The starting design is a 118-residue nanobody that finds no well-defined position on its target, the DNA mismatch repair protein MutT from Bacillales (possibly a single domain of it). Every structure and binding effect here is computed rather than measured.

Target: MEEWRGAAGVCINEKSELLMVLQGAPDERRTWSVPSGGKELNETFEDCCMREIEEETGYKTEIIKKMKVKKRKYEEYNISAEVHYFLVKIIGGTRSIQDPDQLIHGIAWKNVQEIKELELSFPEDREFLIECIMK

Starting nanobody: QVQLVESGGGLVQPGGSLRLSCVDSRSSNQLQAWNWYRQAPGKERELVAALVYERTTKYADSVKGRFTISRDNAKNTVYLQMRDLKPEDTAVYYCNLIDLLGDRRGPWGQGTQVTVSS

Backbone model:
């Protein structure tokens, strides 16, 4: 079974808001997620996480701790996906979208009430993300 | 509003070749499946070929060894190279993208007609 590996960043500010990006094709419903993407061959999951956040938001970050590992199987395609979630903190950079994939169309800080109602790219993450904020 | 645009279909004799193209404005290093489907009159739409991410391919048994799926990321274009075409390959061919992590299928286009007859 082929394996796809990626990382996602959970960044929460002092107002208990989660850093999120708006993604999708221009002609489709756009949905919100935490910054995330696929791991390159010669980087760690932590490096992937920090790189994807910078590409999608312009913020430089440092890893605080690993939060969870999400695994999914796509039997039709004989592929498994493994996504590592990290708690991160912003240490620099300026807000900017430099997404080479042209899928990111917005950056925002979202509170728990907004996250309850948002259309998420990964709806299965909703409870986890709310729990991260509420801690 | 941007749609997937299939092209390259046409009328060809048995044994001939065609290359279908599918252009999407999206570019991604995420886990996506690019699919070619076909639908013959009176039949359900069936998966013909898939390219998952950049390297994993899947083919229907009826086209293995004759069809090849590929992608040019710089042009955001997925190709279906069809060789040794047979009358039973006659159908409307559709390109479709699925975002596997988000469980999202993109919209269907109008398709491109392939007709194989003498």
């Amino acid at each position: 079974m082929e394996e796809w590996r990626g990382a996602a960043g959970v960044c929460i500010n002092e107002k208990s808001e989660l850093l999120m990006v708006l993604q999708g094709a221009p002609d489709e419903r756009r949905t919100w997620s935490v910054p995330s993407g696929g791991k390159e061959l010669n980087e760690t999951f932590e490096d992937c996480c920090m790189r994807e956040i910078e590409e999608e938001t312009g913020y430089k970050t440092e890893i605080i701790k690993k939060m969870k590992v999400k695994k999914r199987k796509y039997e039709e395609y004989n592929i498994s996906a493994e996504v590592h979630y990290f708690l991160v903190k912003i240490i620099g950079g300026t807000r900017s979208i430099q997404d080479p994939d042209q899928l990111i169309h917005g950056i925002a800080w979202k509170n728990v009430q907004e996250i309850k109602e948002l259309e998420l790219s990964f709806p299965e993450d909703r409870e986890f993300l709310i729990e991260c904020i509420m801690k | 509003q941007v749609q997937l645009v299939e092209s390259g279909g046409g009328l060809v004799q048995p044994g001939g070749s065609l290359r279908l193209s599918c252009v999407d404005s999206r570019s991604s290093n995420q886990l996506q499946a690019w699919n070619w489907y076909r639908q013959a009159p009176g039949k359900e739409r069936e998966l013909v070929a898939a390219l998952v991410y950049e390297r994993t391919t899947k083919y229907a048994d009826s086209v293995k060894g004759r069809f090849t799926i590929s992608r040019d990321n710089a042009k955001n274009t997925v190709y279906l190279q069809m060789r040794d075409l047979k009358p039973e390959d006659t159908a409307v061919y559709y390109c479709n993208l699925i975002d596997l992590l988000g469980d999202r299928r993109g919209p269907w286009g109008q398709g491109t007609q392939v007709t194989v007859s003498s």

Numbering runs sequentially along each chain, without an antibody scheme. All mutations are in the nanobody.

Problem: What do S27Y in CDR1 and G102R in CDR3 do to the starting design?

Solution: The pair is predicted to be very helpful, and the nanobody now settles into a pose. Its Arg102 hydrogen-bonds to target Gln23 and lies against target Phe122, using reach that glycine lacks. Its Tyr27 only grazes target Asp101. This mutant becomes the running best.

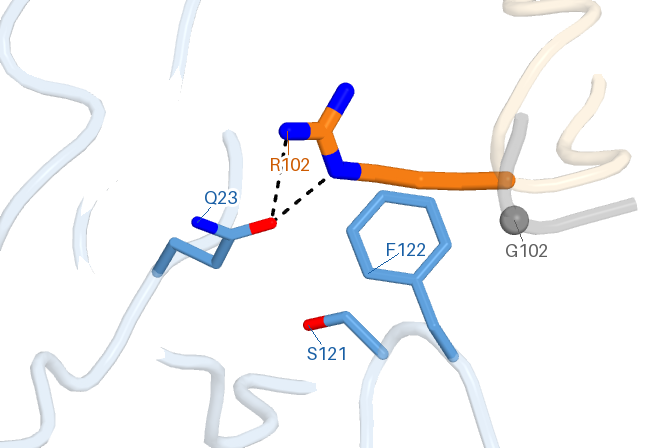
G102R beside target Gln23, Ser121 and Phe122, with the old side chain gray, the new one orange and target residues blue. Here and below, any dashes link polar atoms that lie close in one sampled model; the text counts only contacts that most of the models share.

Problem: How does L100V in CDR3 compare with the running best?

Solution: The calculation disfavors it. Valine still rests on the target's helical Tyr74 and Tyr77, but leucine's backbone hydrogen bond to Tyr74 disappears, as does the salt bridge from nanobody Arg104 to target Glu28. Despite gains elsewhere, the shorter, branched side chain seems to seat the loop less well.

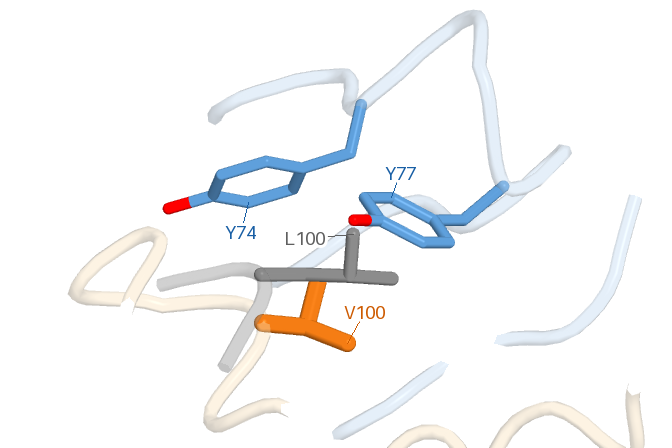
L100V with target Tyr74 and Tyr77.

Problem: What happens with L31E in CDR1 and R104K in CDR3?

Solution: They are predicted to be very harmful, leaving no reliable pose. Nanobody Leu31 sits against target Trp4, Tyr74 and Ile79, greasy surroundings for a charge. Nanobody Arg104 pairs with target Glu28 and hydrogen-bonds to Thr31 and the Arg29 backbone, a network lysine may struggle to span. Either mutation could be responsible.

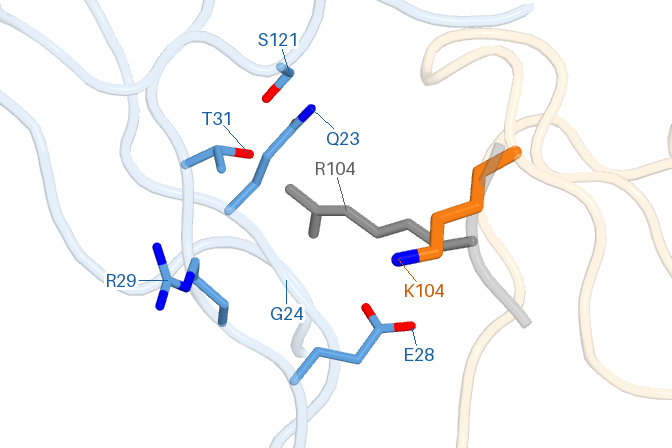
R104K near target Glu28, Arg29 and Thr31.

Problem: How does the calculation treat L100T?

Solution: It strongly disfavors this mutant, which has no dependable pose. Threonine is shaped like valine but carries a hydroxyl, so it probably adds unwelcome polarity to a poor fit against target Tyr74 and Tyr77.

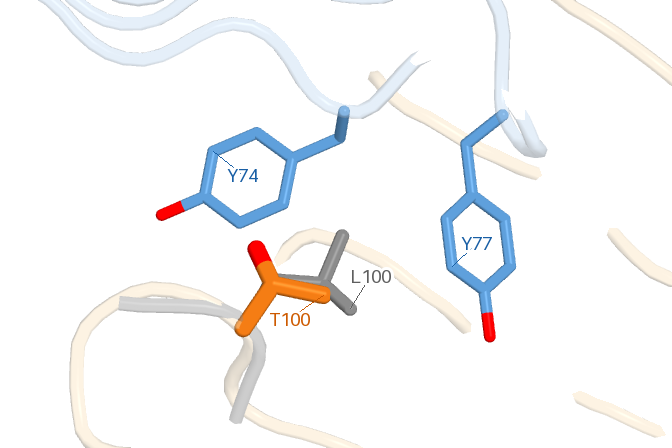
L100T laid onto the earlier pose, with target Tyr74 and Tyr77.

Problem: What does R102G do, with nanobody Tyr27 left in place?

Solution: The reversion is predicted to be very harmful. Without arginine's contacts to target Gln23 and Phe122, the pose becomes uncertain again. This isolates Arg102 as necessary for the first mutant's gain, since Tyr27 alone cannot hold the nanobody in place.

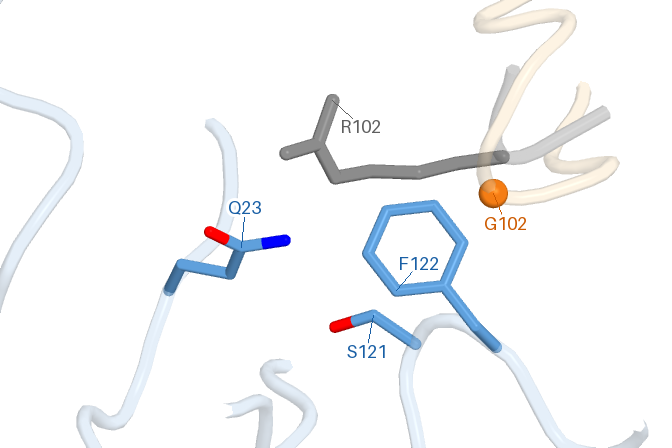
R102G with target Gln23, Ser121 and Phe122.

Problem: What comes of Q30Y in CDR1?

Solution: The calculation favors it. Glutamine merely brushes target Trp4, Asp101 and Leu103. Tyrosine fills the space among target Trp4, Gln23, Ser36 and Phe122 and hydrogen-bonds to Gln23 and Ser36, so a ring with a polar tip appears to suit this mixed pocket. Nanobody Arg102 also gains a salt bridge to target Glu28. Tyr30 joins the running best.

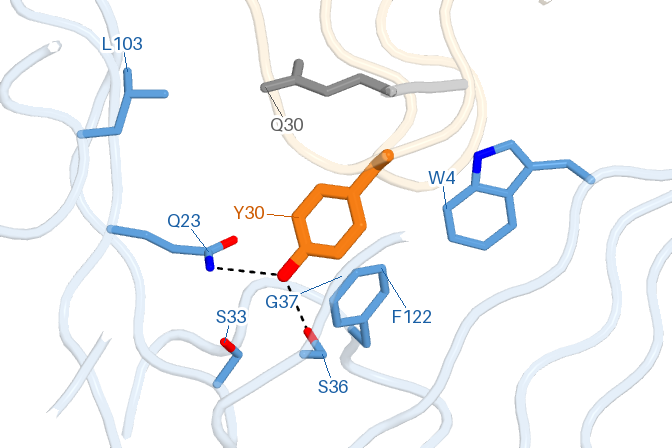
Q30Y among target Trp4, Gln23, Ser36 and Phe122.

Problem: What is the effect of Y30A?

Solution: It is predicted to be harmful. Alanine keeps just a faint touch on target Trp4, giving up the ring's packing and hydrogen bonds. The bridge from nanobody Arg102 to target Glu28 goes too, suggesting that Tyr30 also steadies its surroundings.

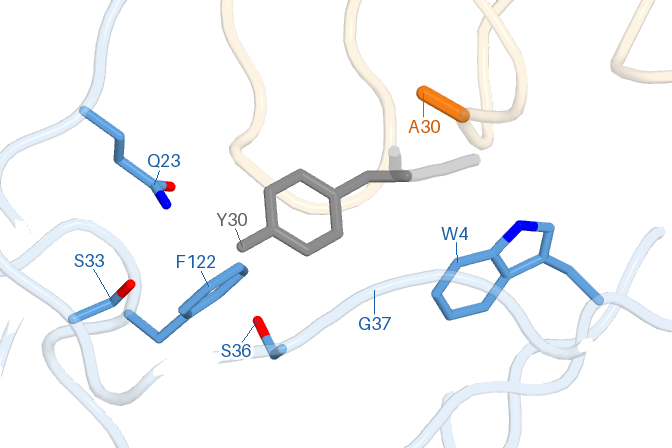
Y30A with target Trp4, Gln23, Ser36 and Phe122.

Problem: How do Y53K in CDR2 and L100A fare together?

Solution: They are strongly disfavored, and no clear pose remains. Nanobody Tyr53 covers target Glu2, Glu3, Trp4 and Ile79, where lysine might seem a reasonable partner for the acids. Shrinking Leu100 is a likely culprit given the valine and threonine mutants, but the effects cannot be separated.

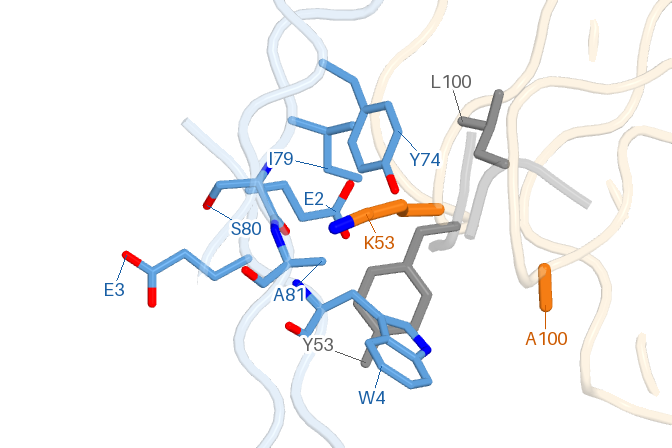
Y53K and L100A laid onto the earlier pose, near target Glu2, Trp4, Tyr74 and Ile79.

Problem: What follows from Y53N and K58Q, both in CDR2?

Solution: This combination is predicted to be helpful. Asn53 trades the ring's packing for a hydrogen bond to target Glu2. Gln58 gives up lysine's salt bridge with target Glu76, instead leaning on Tyr77 and bonding to its backbone. Nanobody Asn35 also engages that tyrosine, while a few contacts lapse elsewhere. A closer grip on Tyr77 may explain the gain, though neither mutation is tested alone. Both enter the running best.

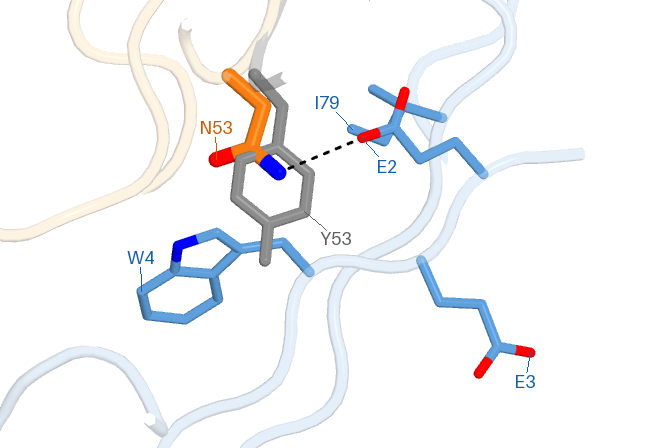
Y53N beside target Glu2, Glu3, Trp4 and Ile79.

Problem: What do A33V in CDR1 and G106T in CDR3 bring?

Solution: They are predicted to be harmless, with no real gain. Valine meets target Tyr77 as alanine does, and nanobody position 106 has no lasting target contact either way. The running best keeps Ala33 and Gly106.

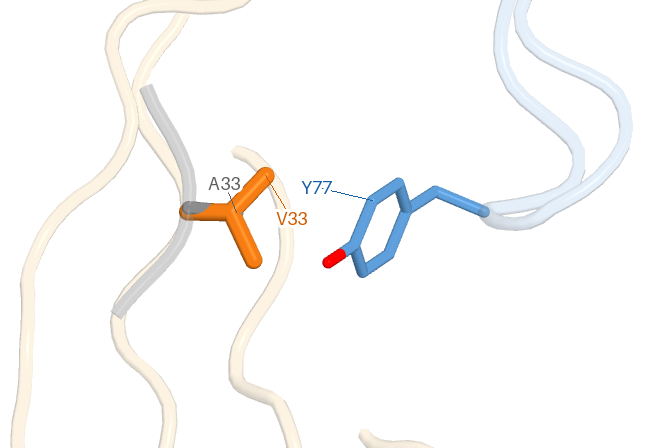
A33V against target Tyr77.

Problem: Where do Q58H and R104Y leave the design?

Solution: The mutant is disfavored by the calculation. His58 loses glutamine's hold on target Tyr77. Tyr104 still touches target Glu28, but a neutral ring cannot form arginine's salt bridge, and the hydrogen bonds to target Arg29 and Thr31 vanish. Both losses plausibly contribute.

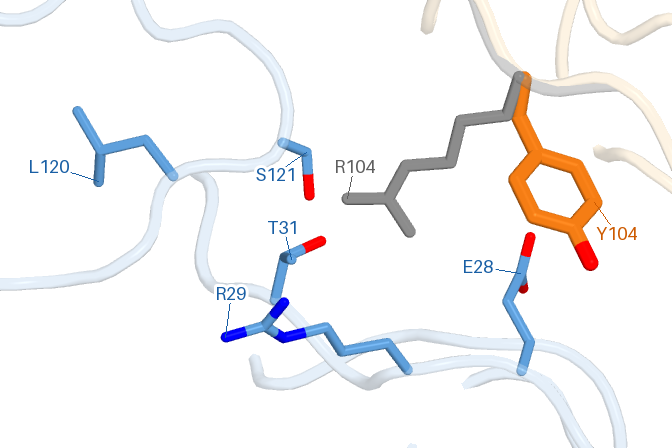
R104Y near target Glu28, Arg29 and Thr31.

Problem: What is the result of Y30G and N35Q in CDR1?

Solution: Together they are predicted to be harmful. Gly30 makes a backbone hydrogen bond to target Trp4 but vacates the tyrosine's pocket. Gln35 keeps asparagine's hydrogen bond to target Tyr77 without its packing. As with Y30A, nanobody Arg102 loses its bridge to target Glu28, so the missing ring probably matters here too.

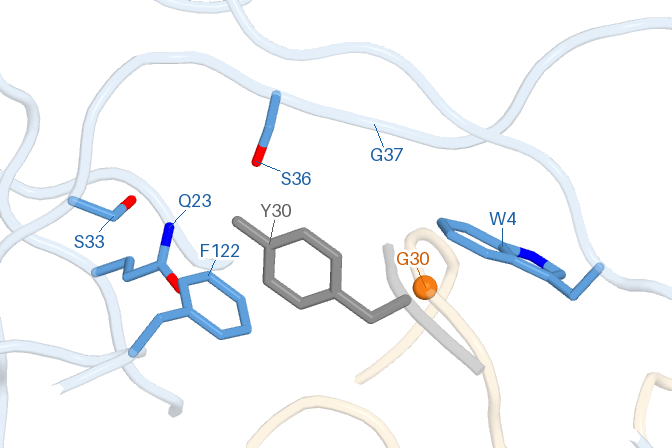
Y30G with target Trp4, Gln23, Ser36 and Phe122.

Problem: How does L100F perform?

Solution: The calculation disfavors it, although phenylalanine keeps leucine's contacts with target Tyr74 and Tyr77 and reaches Ile79 as well. Elsewhere, nanobody Tyr30 stops packing on target Gly37, and nanobody Arg104 on target Thr31. The extra bulk may shift the loops, though the local contacts do not explain the result.

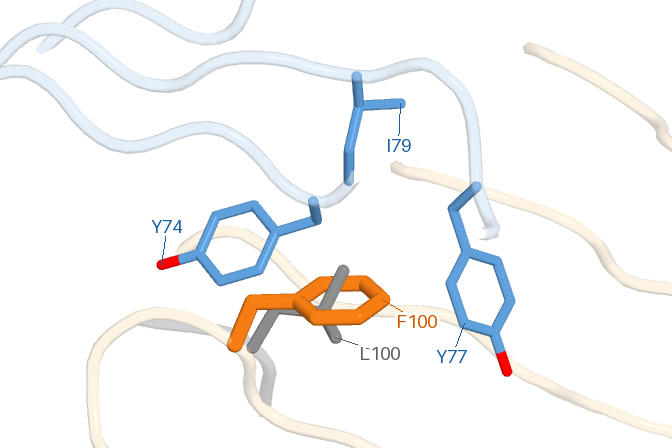
L100F with target Tyr74, Tyr77 and Ile79.

Problem: What happens with Y30H and Q58W?

Solution: The pair is predicted to be very harmful. His30 only skims target Trp4, apparently too short to stand in for tyrosine, and Trp58 has none of glutamine's steady contact with target Tyr77. New salt bridges to target Asp27 and Arg72 do not compensate.

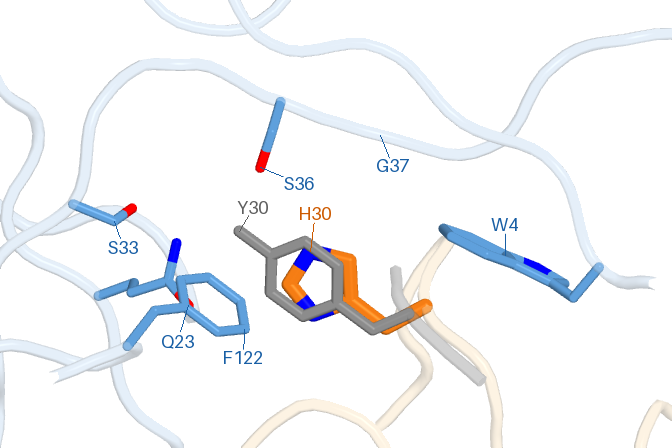
Y30H among target Trp4, Gln23, Ser36 and Phe122.

Problem: How are S28M in CDR1 and L101F in CDR3 received?

Solution: They are strongly disfavored. Met28 loses serine's marginal touch on target Leu103. Phe101 keeps leucine's contact with target Phe122 and backbone bond to Arg72, but leaves Trp4 for Lys70 and Val83. Nanobody Tyr30, Arg102 and Arg104 all shed packing, which suggests crowding by the ring, although methionine may share the blame.

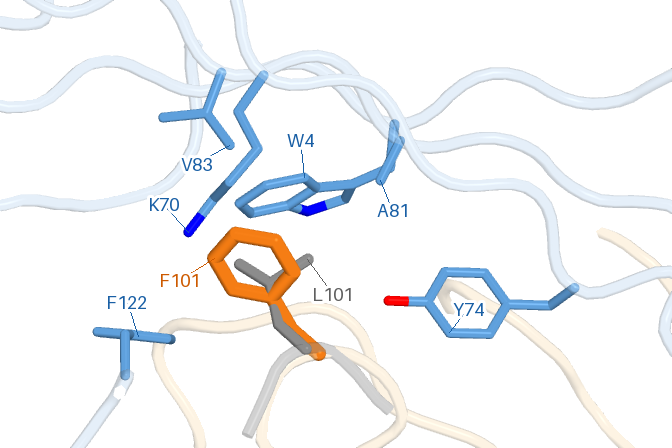
L101F near target Trp4, Lys70, Val83 and Phe122.

Problem: What do L31V and N35W in CDR1 do?

Solution: The calculation strongly disfavors them and finds no trustworthy pose. Valine may fall short of Leu31's partners, target Trp4, Tyr74 and Ile79, while tryptophan may be too large for Asn35's place beside target Tyr77. Their separate effects are unknown.

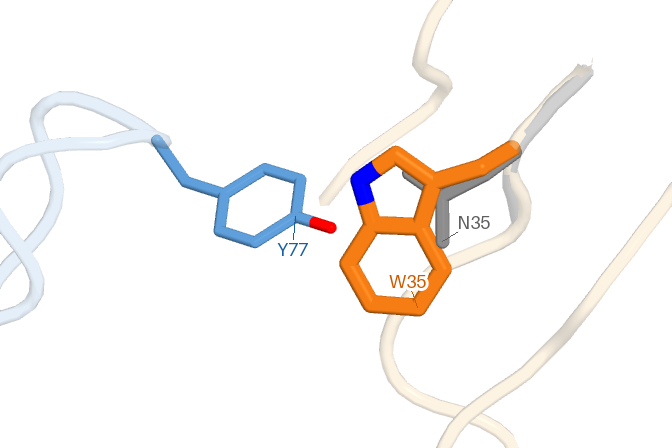
N35W laid onto the earlier pose, beside target Tyr77.

The best design overall carries S27Y, Q30Y, Y53N, K58Q and G102R. It is predicted to bind far better than the start, with a confidently modelled interface.

Final nanobody: QVQLVESGGGLVQPGGSLRLSCVDSRYSNYLQAWNWYRQAPGKERELVAALVNERTTQYADSVKGRFTISRDNAKNTVYLQMRDLKPEDTAVYYCNLIDLLRDRRGPWGQGTQVTVSS

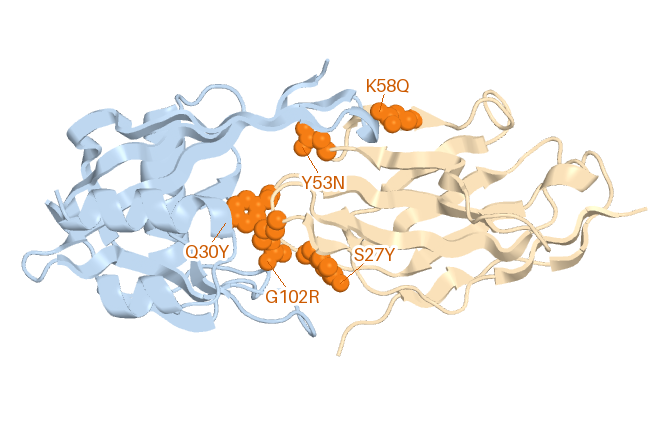
The final complex, with the target pale blue, the nanobody pale orange and side chains that differ from the start as orange spheres.

Against this target, the predictions favor a tyrosine at nanobody position 30, packing between target Trp4 and Phe122 and bonding to Gln23 and Ser36. They favor leucine at 100, against target Tyr74 and Tyr77, and arginine at 102, reaching target Glu28 and Phe122. Single mutations support all three.

Paired mutations give softer support for leucines at nanobody positions 31 and 101 beside target Trp4, and for arginine at 104 facing target Glu28. They also point to neutral amides, with Asn35 and Gln58 around target Tyr77 and Asn53 at target Glu2.

The predictions argue against shrinking Tyr30, removing either arginine, or making the leucines shorter, polar or aromatic. Rings at positions 35 and 58 also appear only in disfavored mutants. Throughout, a side chain that fits its site and preserves its neighbors' contacts tends to fare better than one that simply adds bulk.